# Editing a minibinder against a Shewanella SnoaL-like domain protein

The target is a SnoaL-like domain protein from Shewanella.

Target sequence: MHSSTNTVSELPEPMNFDTPVQAQIVDDFINMYQQLNKNTLHLLNQVYSENIVFQDPLHKVEGLADLTQYFANMYANVEAINFDIQQVSASASQASVFWIMTYQHSKLNHGQPINVEGMSHLQFTDKIYSHRDYFDLGQMLYEPIPLLGKLIRMVKSRASS

Starting binder: SMTPAQRAYIESMLADDRFLLRQLEEMKAEIEAGEAPPGGLTMEEIRILKSDLSQLEEYLEDVLANN

The two are predicted to dock like this:
Amino acid sequence: MHSSTNTVSELPEPMNFDTPVQAQIVDDFINMYQQLNKNTLHLLNQVYSENIVFQDPLHKVEGLADLTQYFANMYANVEAINFDIQQVSASASQASVFWIMTYQHSKLNHGQPINVEGMSHLQFTDKIYSHRDYFDLGQMLYEPIPLLGKLIRMVKSRASS
Amino acid sequence: SMTPAQRAYIESMLADDRFLLRQLEEMKAEIEAGEAPPGGLTMEEIRILKSDLSQLEEYLEDVLANN
Repeated sequence: MHSSTNTVSELPEPMNFDTPVQAQIVDDFINMYQQLNKNTLHLLNQVYSENIVFQDPLHKVEGLADLTQYFANMYANVEAINFDIQQVSASASQASVFWIMTYQHSKLNHGQPINVEGMSHLQFTDKIYSHRDYFDLGQMLYEPIPLLGKLIRMVKSRASS
Repeated sequence: SMTPAQRAYIESMLADDRFLLRQLEEMKAEIEAGEAPPGGLTMEEIRILKSDLSQLEEYLEDVLANN
């Protein structure tokens, strides 16, 4: 068996590398997302490629035209939406953008604001070609129902008696 | 379009929602019959929950129908 001789105690040289500047497309995405509403859907073509693949917990959408229609349908029923950016981790080719979304939907929470924590994973060259949103549907759909916990406890109590 | 896994997840949520709505109808009937135990849901709480869960049912049905 051949073993390598370690050199006597040498401190590793500090990593001195040109940290990639956060790609401009990530800044453009964040700016676009914070301005997005039913009247600003034209902004999508500034950040997304024609062959974008978008996915969230409810849908997978391929192509910029279909994505624009998906957002148009979604925002038709949303009275207000806002993304509060929490943290960004980015490289030259991908980024993770952590946010809190606050939105109001007439069929949810009696039209009152709902807060959802989530993250967008982006892959890009000069434009974004892959975007996946990760968020908890329970936080979106169940947490706005304040009496649900009491109901679940009652249902469990009835089943165990 | 929704993947098979996404669809199954949404269908499970819809089934749970419908089950809870049926439980609320049973609790309502118990109150109306004078058979409800103390400390349960009030009629007003049942009304609020039915409203909330019916909205959610409609939302989930729309998601499944449009995908």

Every structure and outcome here comes from computational prediction, with nothing measured in the lab.

## 1. What does p.Asp17Thr + p.Tyr59Phe do?

Binder Asp17, in helix 1, has no steady target contact. Tyr59, in helix 2, rests against target Leu141.

Result: Predicted binding is unchanged, so the starting design remains the current lead. Thr17 finds no partner and Phe59 keeps the leucine contact, suggesting that the hydroxyl is dispensable.

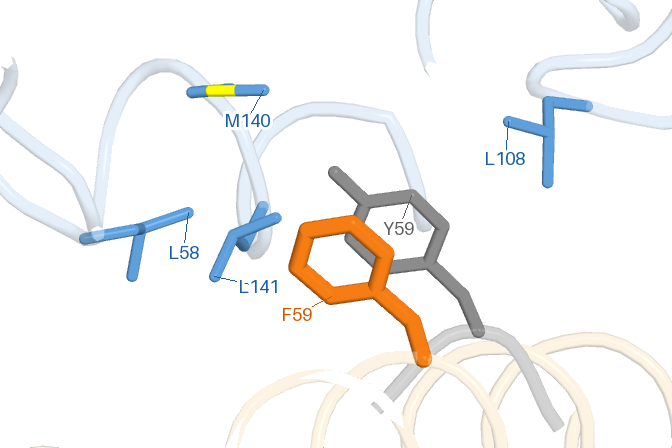
The p.Tyr59Phe edit near target Leu108 and Leu141, with the old side chain gray, the new one orange and target residues blue. Dashes in these pictures mark polar contacts in a single prediction; only those that persist from model to model count as bonds in the text.

## 2. What about p.Met27Gln + p.Asp52Trp?

In helix 1, Met27 touches target Leu151, Met154 and Arg158. In helix 2, Asp52 hydrogen-bonds to target His110 and touches Ile145.

Result: The variant ranks far lower. It cannot be placed reliably on the target, so its contacts are unknown. Lost hydrophobic packing or tryptophan's bulk could be responsible.

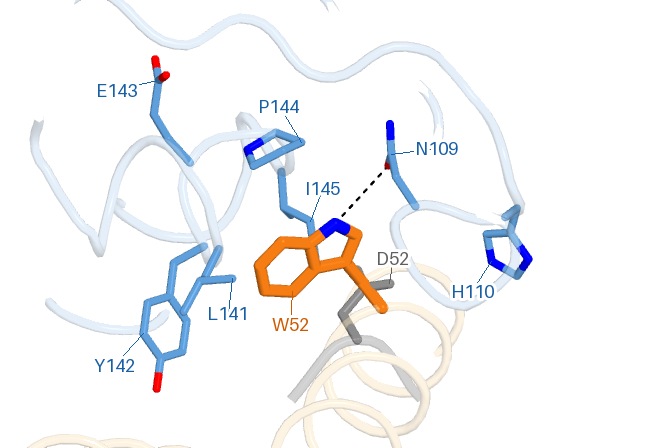
The p.Asp52Trp edit near target His110 and Ile145.

## 3. How does p.Leu49Pro + p.Glu58Trp fare?

Both sit in helix 2, where Leu49 meets target Leu147 and Leu151, and Glu58 grazes target Lys107.

Result: Predicted binding is reduced. Trp58 leans on Lys107 and contacts appear elsewhere, but Pro49 loses Leu151. Lacking a backbone NH, proline may also disturb the helix.

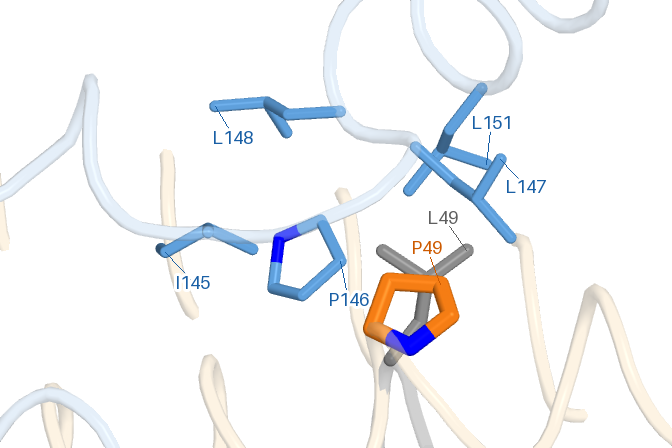
The p.Leu49Pro edit near target Leu147 and Leu151.

## 4. What happens with p.Tyr9Val + p.Val63Gln?

Tyr9, in helix 1, lies against target Leu137. Val63, in helix 2, brushes target Leu58.

Result: The pair is expected to help, and this variant becomes the current lead. Val9 only just reaches Leu137, while Gln63 skims target Leu58 and His59. These faint contacts do not explain the gain.

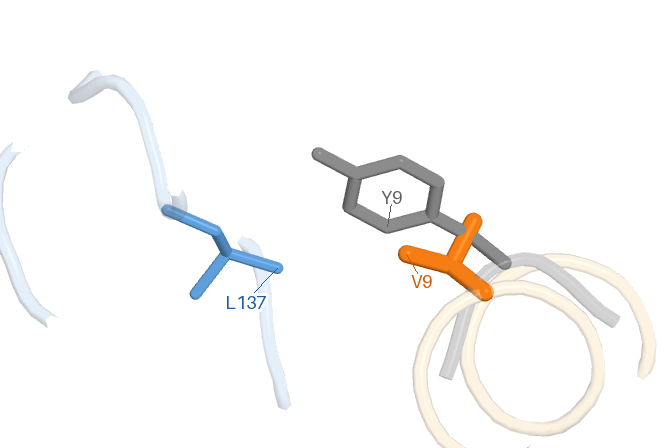
The p.Tyr9Val edit beside target Leu137.

## 5. What does p.Gln55Glu + p.Leu56Val do?

In helix 2, Gln55 hydrogen-bonds to the target backbone at Ser106 and His110 and touches Lys107. Its neighbor Leu56 meets target Leu141 and Tyr142.

Result: Predicted binding is improved, and both edits join the current lead. Glu55 hydrogen-bonds to the backbone of target Asn109 and His110 and to the His110 side chain. Val56 keeps both partners, while binder Asp17 and Leu53 now engage Tyr142. The carboxylate may suit this target loop, or the smaller valine may let its neighbors settle closer.

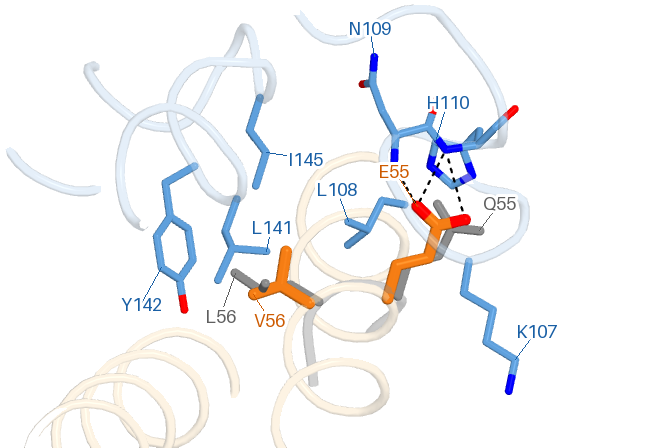
The p.Gln55Glu + p.Leu56Val edits near target Asn109, His110, Leu141 and Tyr142.

## 6. What about p.Ser1Tyr + p.Leu49Tyr?

The binder's N-terminal Ser1 shares a backbone hydrogen bond with target Lys60. Leu49 contacts target Leu147 and Leu151.

Result: This variant ranks lower. Both tyrosines add contacts, but binder Leu20 and Met27 lose target Leu151, and binder Leu41 loses target Lys150. The ring at 49 may crowd a closely fitted patch.

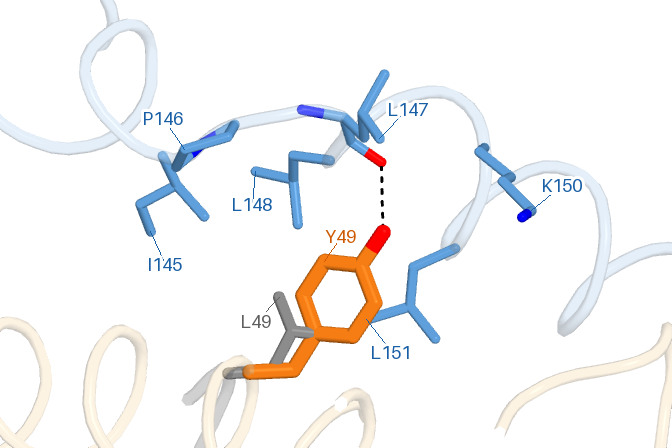
The p.Leu49Tyr edit near target Ile145, Leu147 and Leu151.

## 7. How does p.Ser51Gln + p.Glu55Ser fare?

Ser51, in helix 2, hydrogen-bonds to target His110, and Glu55 engages the target loop from Lys107 to His110.

Result: Predicted binding is essentially unchanged. Gln51 rests on His110, and Ser55 hydrogen-bonds to the Lys107 backbone. A new salt bridge from binder Glu58 to Lys107 may offset the lost bonds.

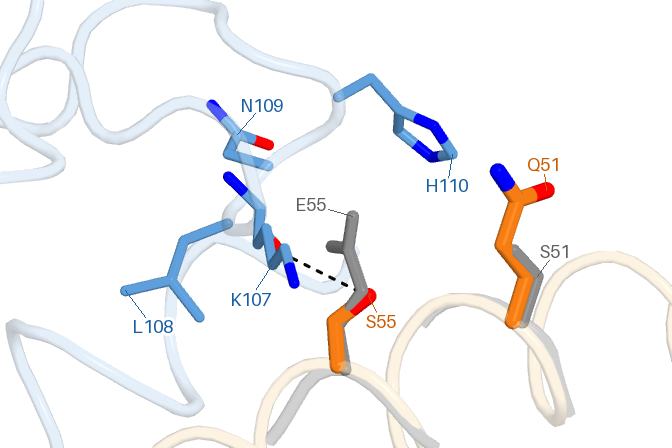
The p.Ser51Gln + p.Glu55Ser edits near target Lys107 and His110.

## 8. What happens with p.Ile10Thr + p.Tyr59Leu?

Ile10, in helix 1, touches target Leu58. In the current lead, Tyr59 nestles among target His105, Leu108, Met140 and Leu141.

Result: The pair is predicted to weaken binding greatly. Thr10 hardly reaches Leu58, and Leu59 loses His105 and Met140. Both smaller side chains probably bury less nonpolar surface.

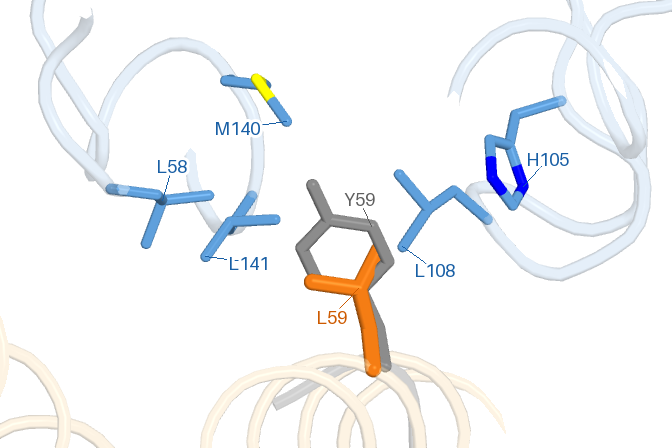
The p.Tyr59Leu edit near target His105, Leu108, Met140 and Leu141.

## 9. What does p.Glu55Gln + p.Tyr59Trp do?

Binder Glu55 hydrogen-bonds to target Asn109 and His110, while Tyr59 spans the target patch around His105 and Met140.

Result: The variant ranks about level with the current lead. Gln55 keeps the His110 bonds, and Trp59 retains all of tyrosine's partners while adding target Leu58. Position 59 seems to accept various aromatic rings.

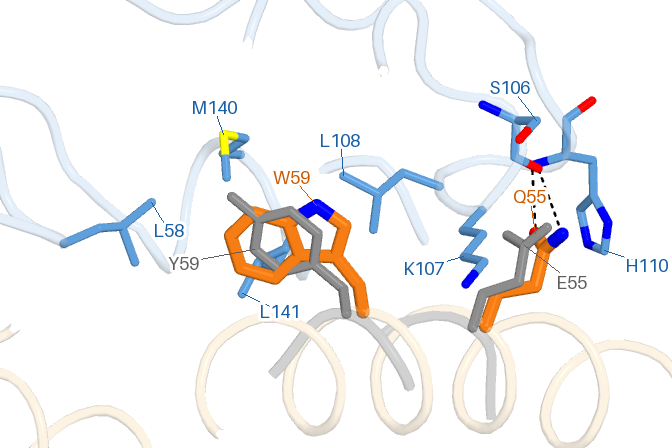
The p.Glu55Gln + p.Tyr59Trp edits near target Leu58, His110 and Met140.

## 10. What about p.Glu30Ile + p.Tyr59Leu?

Glu30, in helix 1, forms a salt bridge with target Arg158. Tyr59 contacts target His105, Leu108, Met140 and Leu141.

Result: Predicted binding is sharply reduced. Ile30 cannot form the bridge, and Leu59 again loses His105 and Met140. The repeated drop casts suspicion on Leu59, though neither variant isolates it.

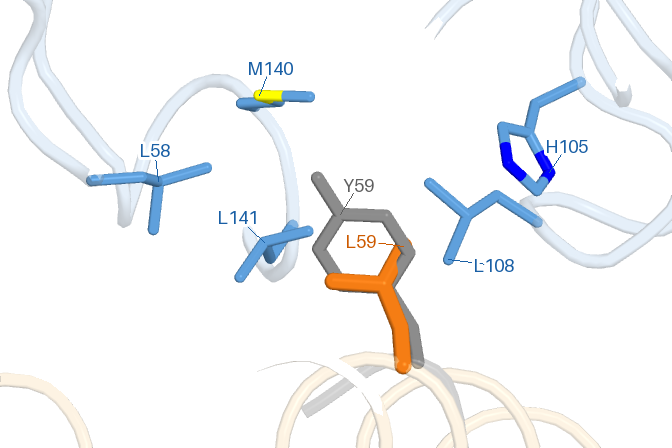
The p.Tyr59Leu edit beside target His105, Leu108, Met140 and Leu141.

## 11. How does p.Ile48Lys + p.Leu53Ile fare?

Along helix 2, Ile48 touches target Leu147 and Leu53 touches target Tyr142.

Result: Predicted binding holds steady. Lys48 has no lasting contact, and Ile53 merely brushes target Ile145, Leu148 and Leu151. The original contacts appear to contribute little.

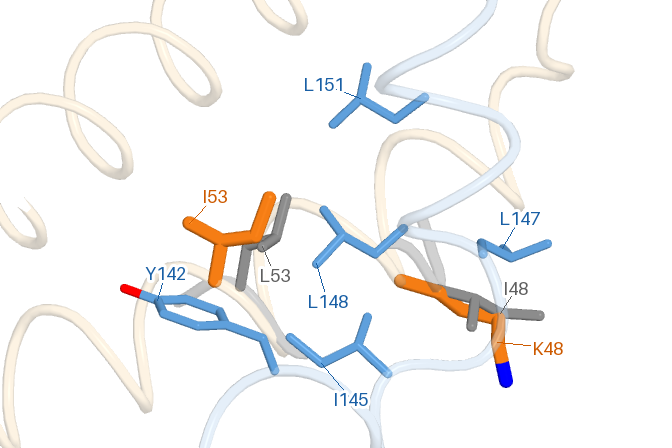
The p.Ile48Lys + p.Leu53Ile edits near target Tyr142 and Leu147.

## 12. What happens with p.Glu30Gln + p.Glu55Tyr?

Binder Glu30 pairs with target Arg158, and Glu55 hydrogen-bonds to target Asn109 and His110.

Result: The pair is predicted to destabilize the complex. Gln30 keeps only a hydrogen bond to Arg158. Tyr55 bonds to target His105 instead, while binder Asp52 loses its His110 bond and Tyr59 loses target Leu108. Lost charge pairing or a poorer fit against the loop could explain the drop.

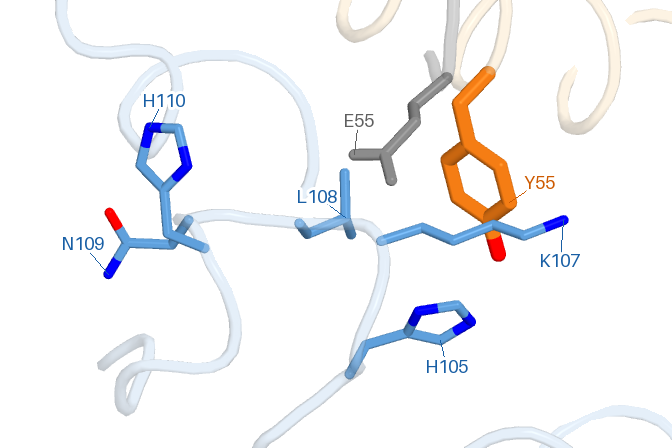
The p.Glu55Tyr edit near target His105, Lys107 and His110.

## 13. What does p.Glu45Met + p.Leu49Lys do?

Glu45, in helix 2, touches target Leu147 and forms a salt bridge with Lys150. Leu49 meets target Leu147 and Leu151.

Result: These edits are expected to hurt. Met45 has no steady partner. Lys49 reaches target Ile145, Leu151 and the Pro146 backbone, while binder Leu20 and Leu41 lose contacts. Removing the bridge and putting charge on a hydrophobic patch are both plausible costs.

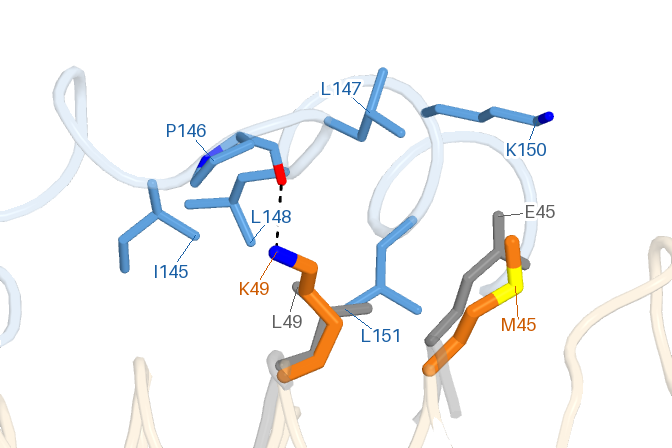
The p.Glu45Met + p.Leu49Lys edits near target Leu147, Lys150 and Leu151.

## 14. What about p.Asp17Asn + p.Gln63Val?

In the current lead, Asp17 hydrogen-bonds to target Tyr142, and Gln63 rests against target Leu58.

Result: Predicted binding is unchanged. Asn17 keeps the bond, and Val63 grazes Leu58. Tolerance for restoring Val63 hints, without proof, that Val9 mattered more in variant 4.

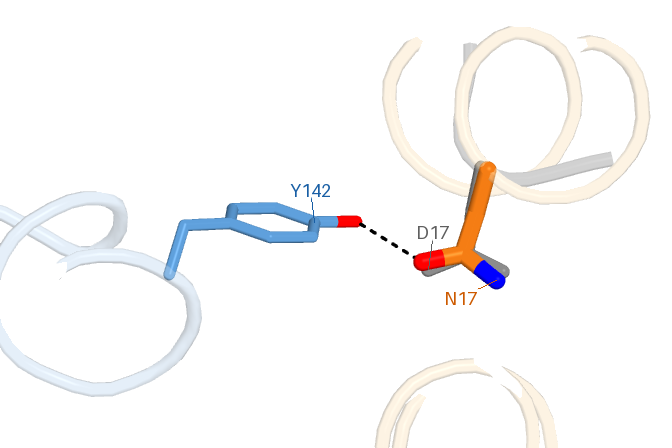
The p.Asp17Asn edit beside target Tyr142.

## 15. How does p.Asp17Ala + p.Asp62Glu fare?

Binder Asp17 engages target Tyr142, whereas Asp62, in helix 2, has no steady partner in the current lead.

Result: The variant ranks about the same. Ala17 bonds to Tyr142 through its backbone, and Glu62 gains a salt bridge with target Lys107. The aspartate at 17 may be dispensable, or the new contacts may compensate.

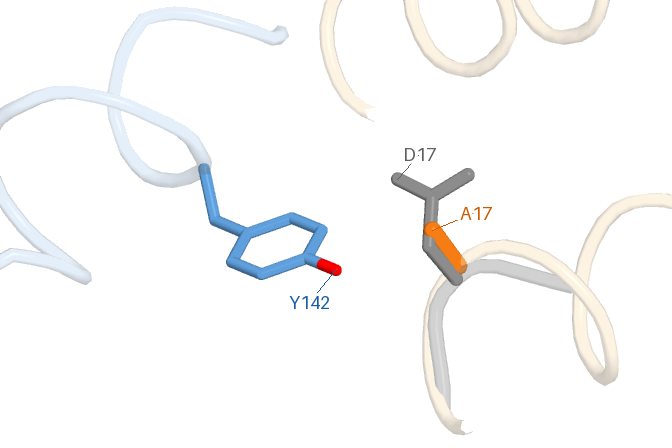
The p.Asp17Ala edit beside target Tyr142.

## 16. What happens with p.Leu41Glu + p.Gln63Arg?

Leu41, in the loop between the binder's helices, touches target Lys150 and Met154. Gln63 meets target Leu58.

Result: Predicted binding is reduced. Glu41 only skims leucine's partners, and Arg63 brushes target Leu58, Asn73 and Met74. Charged side chains probably pack less well at one or both sites.

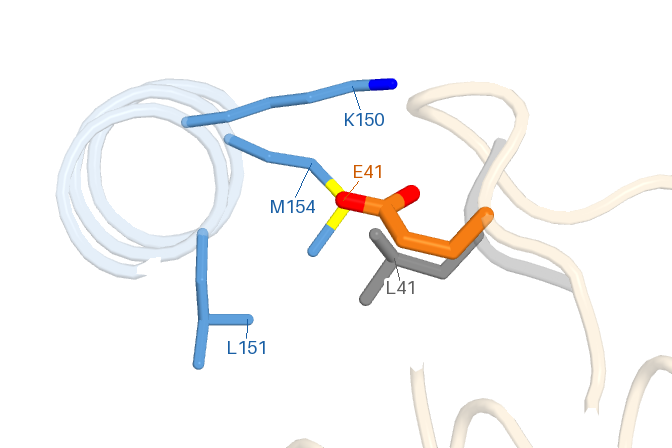
The p.Leu41Glu edit near target Lys150 and Met154.

## 17. What does p.Met13Trp + p.Leu49Met do?

Met13, in helix 1, touches target Leu137 and Tyr142. Leu49 contacts target Leu147 and Leu151.

Result: The variant ranks far lower. Trp13 adds target Gly138 and Leu141, and Met49 keeps leucine's partners. However, binder Thr3 loses target Lys60, and Gln6 loses its bond to the target His59 backbone. Tryptophan may displace the start of helix 1, though a poorer fit at 49 is also possible.

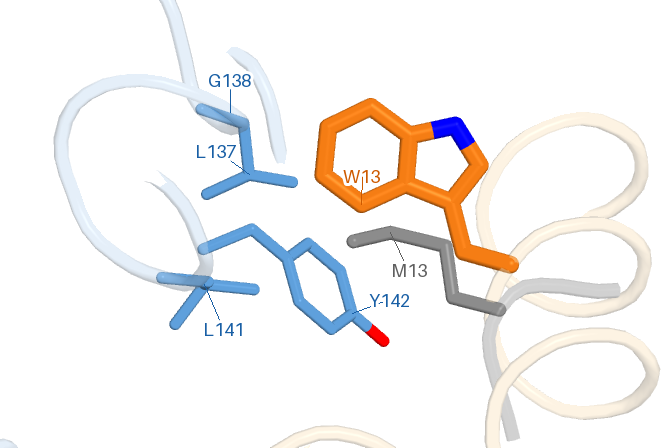
The p.Met13Trp edit near target Leu137, Gly138, Leu141 and Tyr142.

## What this target wants from a binder

The best design is variant 5, which carries p.Tyr9Val + p.Gln55Glu + p.Leu56Val + p.Val63Gln. It ranks far higher than the start, and its interface is predicted with confidence.

Final binder: SMTPAQRAVIESMLADDRFLLRQLEEMKAEIEAGEAPPGGLTMEEIRILKSDLSEVEEYLEDQLANN

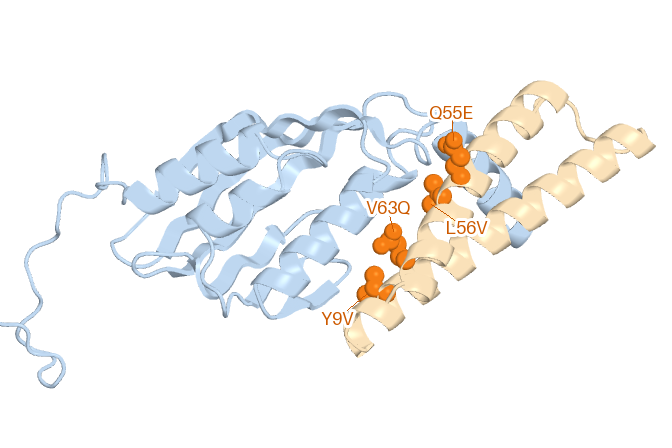
The final complex, with the target pale blue, the binder pale orange and side chains that differ from the start as orange spheres.

Because the edits came in pairs, single-position preferences are inferences. The predictions favor hydrophobic side chains at binder positions 27, 41 and 49, covering target Leu147, Leu151 and Met154. Flanking glutamates at 30 and 45 pair with target Arg158 and Lys150.

They also favor an aromatic ring at binder position 59, with moderately sized nonpolar residues at 10, 13 and 56 facing target Leu58, Leu137, Leu141 and Tyr142. Hydrogen-bonding residues at 52 and 55 suit the target loop around His110, and 55 accepts glutamate, glutamine or serine. Binder positions 17, 48, 51, 53 and 62 appear tolerant.

The predictions argue against replacing binder Leu49, putting leucine at 59, adding charge at 41, neutralizing the flanking glutamates, or placing large rings at 13, 52 or 55. A bigger side chain can gain contacts of its own while the binder loses others elsewhere.